A tyrosine on a loop, one position along from an arginine, marked out the site on this target, a putative leucine-rich repeat domain, L domain-like protein from sunflower (Helianthus annuus). The binder was a nanobody. All structures and outcomes here were computed, not measured.

Target sequence: MKAFGDLQLPNLISWSTTDCENLESFPDLQLSKLTMLKEMDIRYCPMMDASFPRGLWPPNLCSLKIGGLKKPISEWGYQNFPASLVKLELRGEPDVRNFSQLSHFFPSSLTSLDIYEFHNLESVSRGLQHLTSLQHLTISRCPKVNDLPETLLPSLLSLTILYGCPKLKERCEGRGSHYWPLISHIPKIQIEWRYLFIKYPLIYI

Starting nanobody, with each chain numbered sequentially: QVQLQESGGGLVQAGGSLRLSCAVSGITFSHADMYWYRQAPGKQRELVAIIDPRGGADYADSAKGRFTISRDNTKNTVYLQMDNLKPEDTAVYYCNADYGFGDYWGQGTQVTVSS

Predicted structure:
């Protein structure tokens, strides 16, 4: 399927890609008409030109998962995301070595940022400073990342460092680690599940 | 209606091997992150292995070097090959799929490793 036709479900609340190996674009202007759409997952669509829809995002979108697209997000221009967008999950981009390359992509409304599978990413300390509402940061499968956005750490409610982040784990784990003085105040710290013990369901129920 | 069905558990002697399977329906399997978890009696459920849609795998320290996660997208099935099993591997093993905005679990399969 190279493109969606008319979306026949104006009350759609959540959308995830299905069988999208050949999907090249979203319908022009139809995404902005999806006023009920809150959640959108467009990961792993290798033929999709992610510069579409050219800033015409669903006006009440709250959560976006994106990555694995034909045009890497590092090549996108400014995106006019709705102010309702509070959660963003990104899947890896091989050409990204630090987040200053993506600073224009991250909307200031974000409260939660999840980054996955950035195999060449070395630094997240730059490019995120404008995210003054950020409360939740998750990093997974980013083997070369060795720093944190220090100016944002005081406001975090959770920091999650999952599997595949050996450099960051070493610098964050334990009282003698480099980052411990800067993250020890965070109410919820999870390093490879040690502090929360589960993703789903909660062990204590 | 999403369904995850684990199989391949059972009783095995220490040093032995088992291969777990999890058949998945009701989602686009090729886009799902797939996980194996386990829960021993009286213990918290813990992550064992993950395999992403691109085939990238990672493991808990307790599983590294002994367990191998794999997937077959033509059969919508994820596998866990468990070698050199130890009594401490005794647990119920759960298959988990992360797809879209849903989180889906199987009912689990018992693995018992006798000494």
């Amino acid at each position: 399927m190279k493109a969606f036709g008319d979306l026949q479900l104006p009350n759609l609340i959540s959308w995830s890609t299905t069988d999208c190996e050949n999907l090249e674009s979203f319908p022009d202007l139809q995404l902005s008409k999806l006023t009920m759409l809150k959640e959108m997952d467009i990961r792993y669509c290798p033929m999709m030109d992610a510069s579409f829809p050219r800033g015409l995002w669903p006006p009440n979108l709250c959560s976006l998962k994106i990555g694995g697209l034909k045009k890497p997000i590092s090549e996108w221009g400014y995106q006019n995301f709705p102010a309702s967008l509070v959660k963003l999950e990104l899947r890896g981009e091989p050409d990204v070595r630090n987040f200053s390359q993506l600073s224009h992509f991250f909307p200031s409304s974000l409260t939660s940022l999840d980054i996955y599978e950035f195999h060449n990413l070395e630094s997240v300390s730059r490019g995120l400073q404008h995210l003054t509402s950020l409360q939740h940061l998750t990093i997974s499968r980013c083997p070369k990342v060795n720093d944190l956005p220090e100016t944002l750490l005081p406001s975090l409610l959770s920091l999650t460092i999952l599997y595949g982040c050996p450099k960051l784990k070493e610098r964050c784990e334990g009282r003698g680690s480099h980052y411990w003085p800067l993250i020890s105040h965070i109410p919820k710290i999870q390093i490879e599940w040690r502090y929360l013990f589960i993703k789903y369901p909660l062990i204590y129920i | 209606q999403v369904q995850l069905q684990e199989s391949g558990g059972g009783l095995v002697q220490a040093g032995g091997s088992l291969r777990l399977s999890c058949a998945v329906s009701g989602i686009t399997f090729s886009h799902a992150d797939m996980y194996w978890y386990r829960q021993a009696p009286g213990k918290q459920r813990e992550l064992v292995a993950i395999i992403d849609p691109r085939g990238g795998a990672d493991y808990a320290d307790s599983a590294k070097g002994r367990f191998t996660i794999s997937r077959d997208n033509t059969k919508n099935t994820v596998y866990l090959q468990m070698d050199n099993l130890k009594p401490e591997d005794t647990a119920v093993y759960y298959c988990n799929a992360d797809y879209g905005f849903g989180d889906y679990w199987g009912q689990g399969t018992q693995v018992t490793v006798s000494s």

That tyrosine, Tyr44, lay against the binder's Pro53 and Arg54 in CDR2. Binder Asp33, Asp52 and Asp98 formed salt bridges with target Arg91, Arg141 and Lys199, respectively, while Phe101 in CDR3 rested on the target's strands.

## Candidate 1: a CDR2 hydroxyl

Tyr59→Phe ranked about level with the start, which remained the running best. Neither ring touched the target steadily, so the hydroxyl probably mattered little. Contacts gained elsewhere, including binder His31 against target Tyr44, brought no advantage.

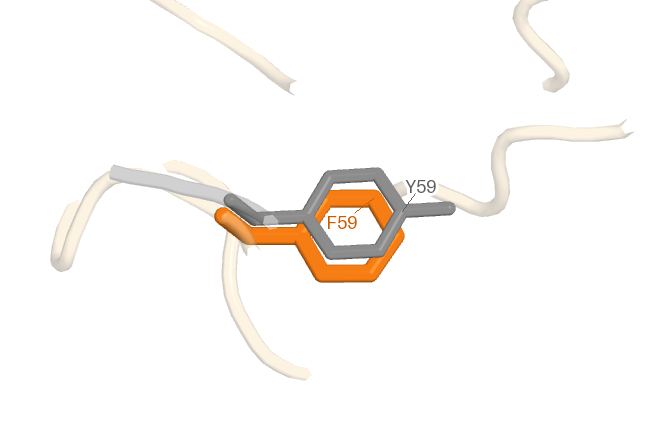
Tyr59→Phe, with the old side chain gray and the new orange; target residues, blue in other close-ups, were too distant to draw. Each close-up shows one of several predicted models, with close polar atoms joined by dashes; a bond that most other predictions lack is treated as absent in the text.

## Candidate 2: a CDR1 ring

Tyr35→Asn also left the ranking essentially unchanged and was not kept. Neither side chain made a lasting contact, although the binder shifted and its His31 engaged target Tyr44.

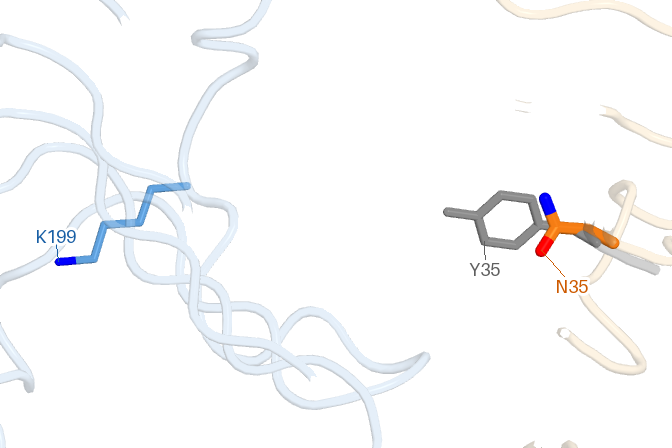
Tyr35→Asn, with target Lys199.

## Candidate 3: CDR2 and CDR3 together

Pro53→Arg, Asp58→Glu and Phe101→Tyr together ranked worse. The original residues had touched target Tyr44, Tyr163 and the strand patch of Glu39, Met40, Asp41, Ser63 and Lys65, respectively. The candidate could not be placed reliably, and no single mutation could be blamed.

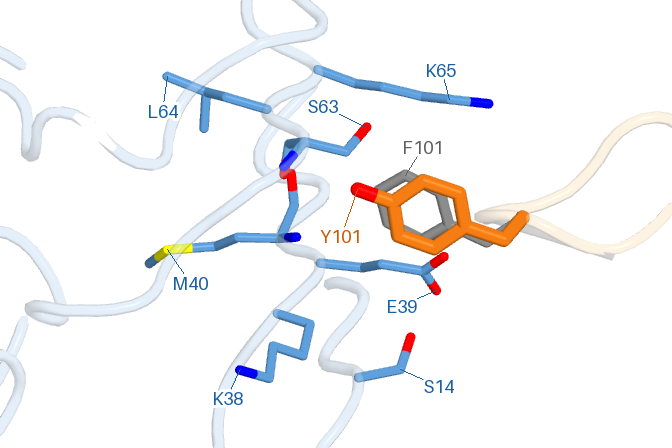
Phe101→Tyr laid onto the earlier pose, near target Glu39, Met40, Ser63 and Lys65.

## Candidate 4: the CDR2 arginine

Arg54→Thr underperformed in silico. Arginine had lain against target Tyr44, and no convincing pose emerged without it. A short, branched threonine probably lacked the reach to cover that ring.

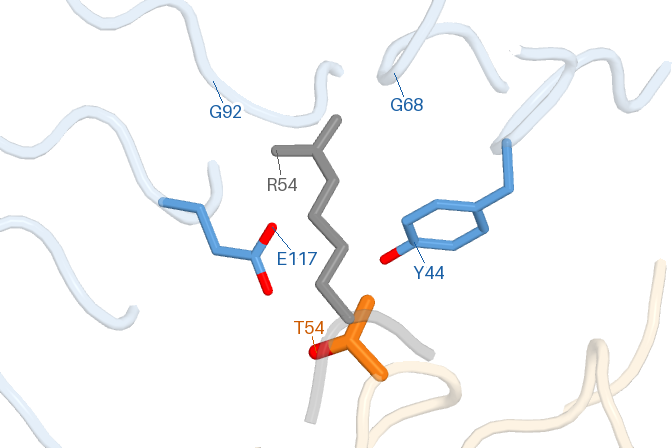
Arg54→Thr, with target Tyr44, Gly68, Gly92 and Glu117.

## Candidate 5: two aspartates and a proline

Asp52→Tyr, Pro53→Val and Asp98→Glu ranked far better, and all three were carried forward in the new running best.

In CDR2, Asp52 had paired with target Arg141 but sat near the like charge of target Glu117. Tyr52 packed against Arg141 instead, plausibly keeping a partner while relieving repulsion. Val53 preserved the contact with target Tyr44. In CDR3, the longer Glu98 bridged to target Lys65 in place of Lys199.

The binder also moved, bringing its His31, Arg54 and Tyr99 against target Tyr44, Glu117 and Thr18, respectively, while its Asp58 lost a hydrogen bond to the backbone of target Gly164. The gain could not be divided among the mutations.

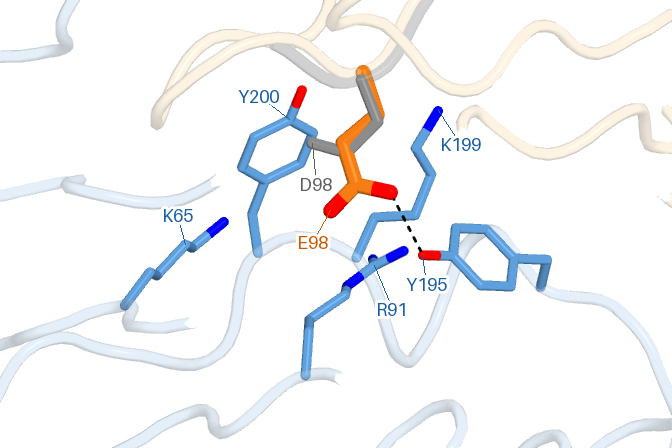
Asp98→Glu, with target Lys65, Arg91 and Lys199.

## Candidate 6: all three loops

The calculation strongly disfavored Ala32→Asn, Val53→Ser and Glu98→Asp. Ala32 had no steady partner, whereas Val53 had touched target Tyr44 and Glu98 had paired with target Lys65. Less nonpolar surface and a shorter acid might both have hurt, but the new pose was too uncertain to tell.

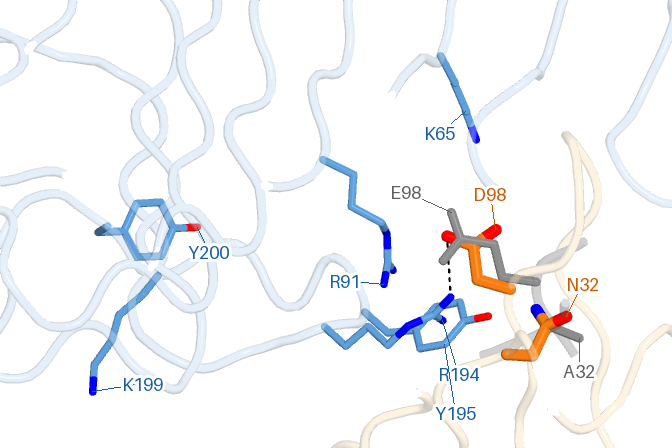
Glu98→Asp and Ala32→Asn, with target Lys65, Arg91 and Lys199.

## Candidate 7: charges in CDR2

Gly56→Asp with Tyr59→Arg ranked far worse. The old residues had only grazed the target. Now Asp56 formed a salt bridge with target Arg141, and the Arg59 backbone hydrogen-bonded to target Tyr163. These added contacts did not explain the decline, though the pose also shifted.

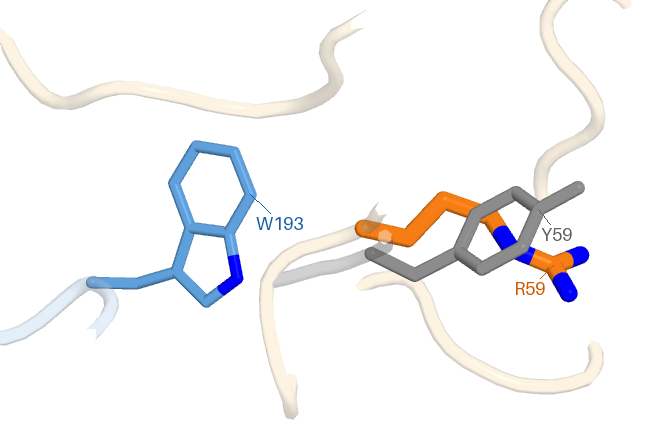
Tyr59→Arg, with target Trp193.

## Candidate 8: the end of CDR3

Tyr104→Asp underperformed badly in silico. The tyrosine had no persistent target contact, yet the variant had no dependable pose. Contacts gave no explanation; the ring may have supported the loop itself.

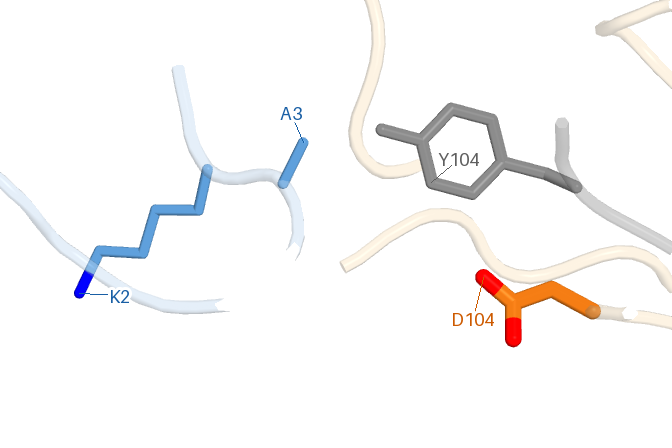
Tyr104→Asp laid onto the earlier pose, with target Lys2 and Ala3.

## Candidate 9: one mutation per loop

Thr28→Tyr, Val53→Leu and Phe101→His were heavily disfavored by the calculation. Thr28 had touched target Thr18 and hydrogen-bonded to its backbone, Val53 had met target Tyr44, and Phe101 had covered the strand patch. With the new placement unresolved, added bulk and a more polar ring were both possible causes.

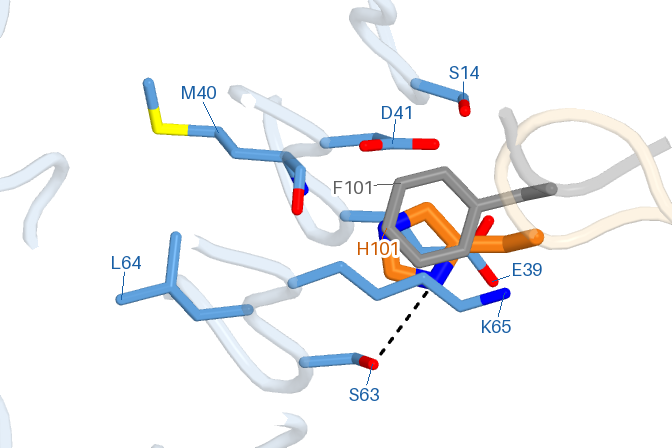
Phe101→His, with target Glu39, Met40, Asp41 and Lys65.

## Candidate 10: within CDR3

Tyr99→Met plus Gly102→Tyr ranked far below the running best. Methionine kept the contact with target Thr18, and position 102 found no steady partner either way. Over in CDR2, however, Arg54 lost its packing and salt bridge with target Glu117, suggesting an indirect cost.

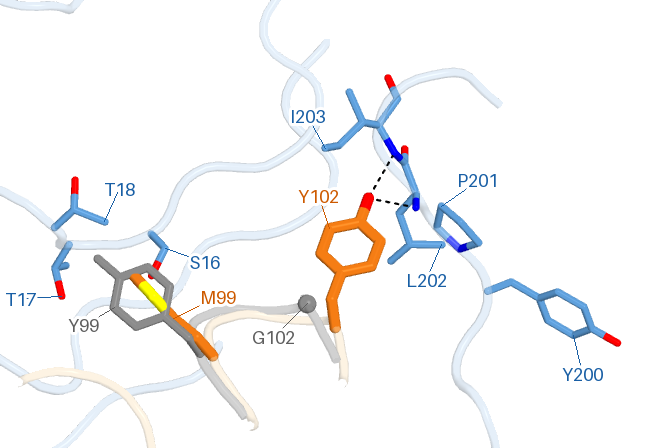
Tyr99→Met and Gly102→Tyr, with target Thr17, Thr18, Tyr200 and Pro201.

## Candidate 11: the start of CDR2

On its own, Ile50→Phe ranked far worse. Isoleucine had sat against target Tyr163, and the variant could not be positioned with confidence. The larger, rigid ring probably did not fit that space.

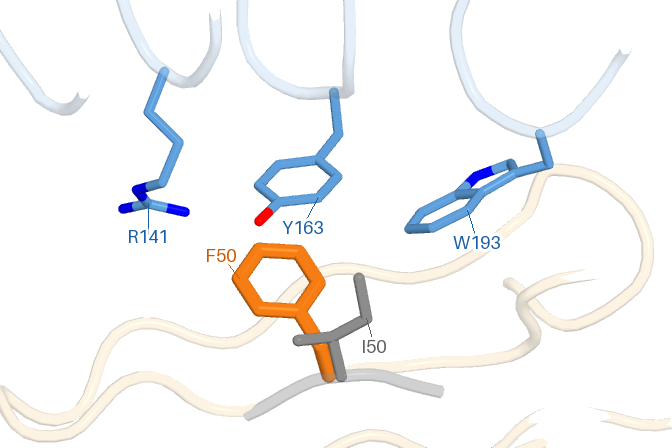
Ile50→Phe, with target Arg141, Tyr163 and Trp193.

## Candidate 12: a hydroxyl and a charge

Tyr59→Phe with Asp103→Asn outperformed the running best in silico, and both were kept. Position 59 still only brushed target Tyr163, and position 103 in CDR3 had no stable contact before or after. Binder Arg54 and Tyr99 actually lost packing against target Glu117 and Thr18, so contacts did not account for the gain. Since Tyr59→Phe alone had been neutral, removing the charge may have mattered more, though that comparison involved a different background.

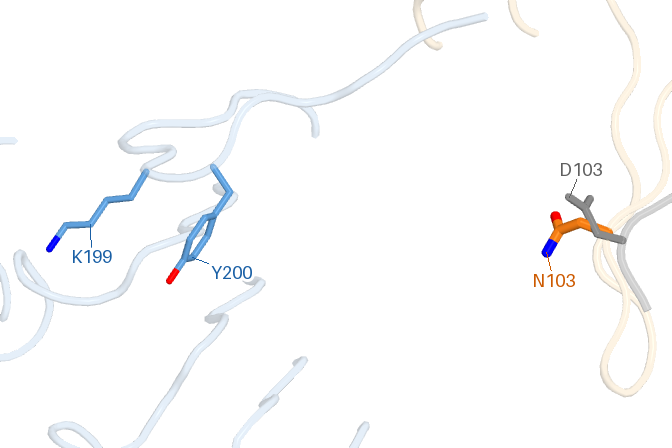
Asp103→Asn, with target Lys199 and Tyr200.

## Candidate 13: the CDR1 acid

Asp33→Glu was favored by the calculation and joined the running best. Both acids formed a salt bridge with target Arg91, and glutamate also approached the like charge of target Glu117. Its extra methylene perhaps improved the bridge's geometry enough to outweigh that repulsion.

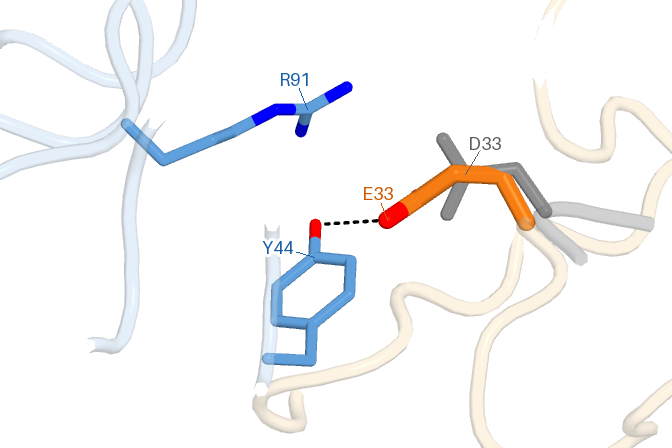
Asp33→Glu, with target Tyr44 and Arg91.

## Candidate 14: CDR1 and CDR2 together

Ser30→Arg and Tyr52→Gly ranked far worse. Where serine had no regular partner, Arg30 bridged to target Glu21, but Gly52 gave up the packing against target Arg141. In the shifted pose, binder Glu33 switched from target Arg91 to Arg141, while binder Arg54 left target Tyr44 for the like-charged Arg91. Binder His31 also lost its hydrogen bond to Tyr44. The rearrangement apparently cost more than the new bridges returned.

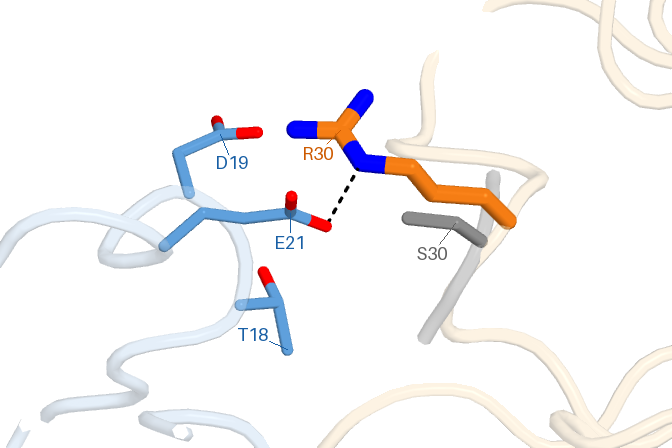
Ser30→Arg, with target Thr18, Asp19 and Glu21.

## Candidate 15: a tyrosine and a glycine

Tyr35→Gln with Gly100→Arg underperformed by a wide margin in silico. By now Tyr35 in CDR1 rested on target Trp193, and the Gly100 backbone in CDR3 hydrogen-bonded to target Lys65. Lost ring packing or crowding near the lysine could have been responsible, but no trustworthy pose was available.

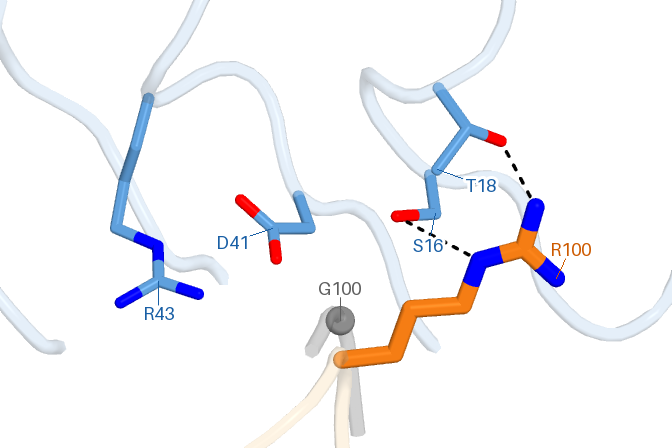
Gly100→Arg, with target Ser16, Thr18, Asp41 and Arg43.

## Candidate 16: two aromatic positions

The calculation sharply disfavored Tyr52→Val combined with Phe101→Thr. The rings had covered target Arg141 and the strand patch, respectively. The variant's placement was uncertain; presumably small, branched side chains could not replace one or both flat surfaces.

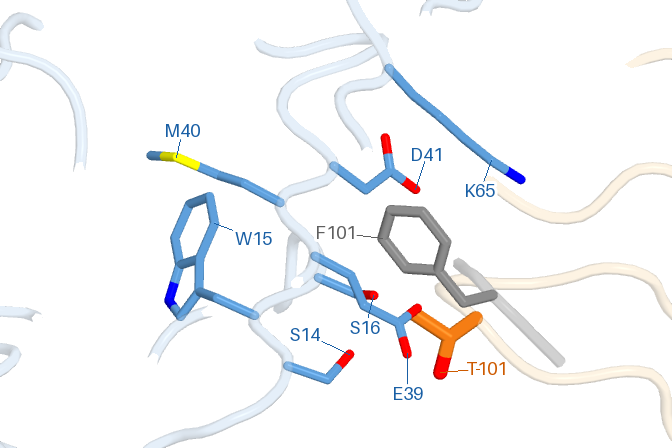
Phe101→Thr laid onto the earlier pose, near target Glu39, Met40, Asp41 and Lys65.

## What the predictions favored

The overall best was candidate 13, which ranked far better than the start and had a confidently predicted interface. It carried Asp33→Glu, Asp52→Tyr, Pro53→Val, Tyr59→Phe, Asp98→Glu and Asp103→Asn.

Final sequence: QVQLQESGGGLVQAGGSLRLSCAVSGITFSHAEMYWYRQAPGKQRELVAIIYVRGGADFADSAKGRFTISRDNTKNTVYLQMDNLKPEDTAVYYCNAEYGFGNYWGQGTQVTVSS

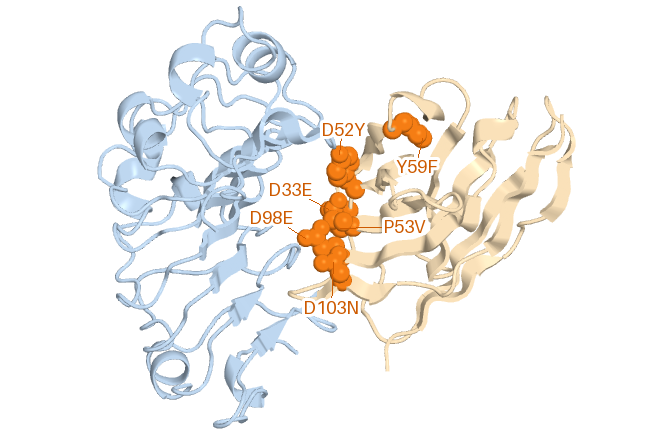
The final complex, with the target pale blue, the binder pale orange and side chains differing from the start as orange spheres.

The predictions favored a binder that covered the target's rings: Tyr44 with His31, Val53 and the long Arg54, and the Tyr163 and Trp193 pair with aliphatic Leu47 and Ile50, joined by Tyr35 on the tryptophan. They favored Glu33 over aspartate opposite target Arg91. Support for aromatic Tyr52 on target Arg141, Phe101 on the strand patch, Glu98 and Gly100 near target Lys65, and neutral Asn103 came only from combined mutations and was less certain.

The clearest things to avoid in the binder, on these predictions, were a short side chain at 54, a bulky ring at 50 and an acid replacing Tyr104. Extra salt bridges from positions 30 and 56 came with shifted poses and much lower rankings, so the calculations favored preserving the existing network of packing and charge pairs.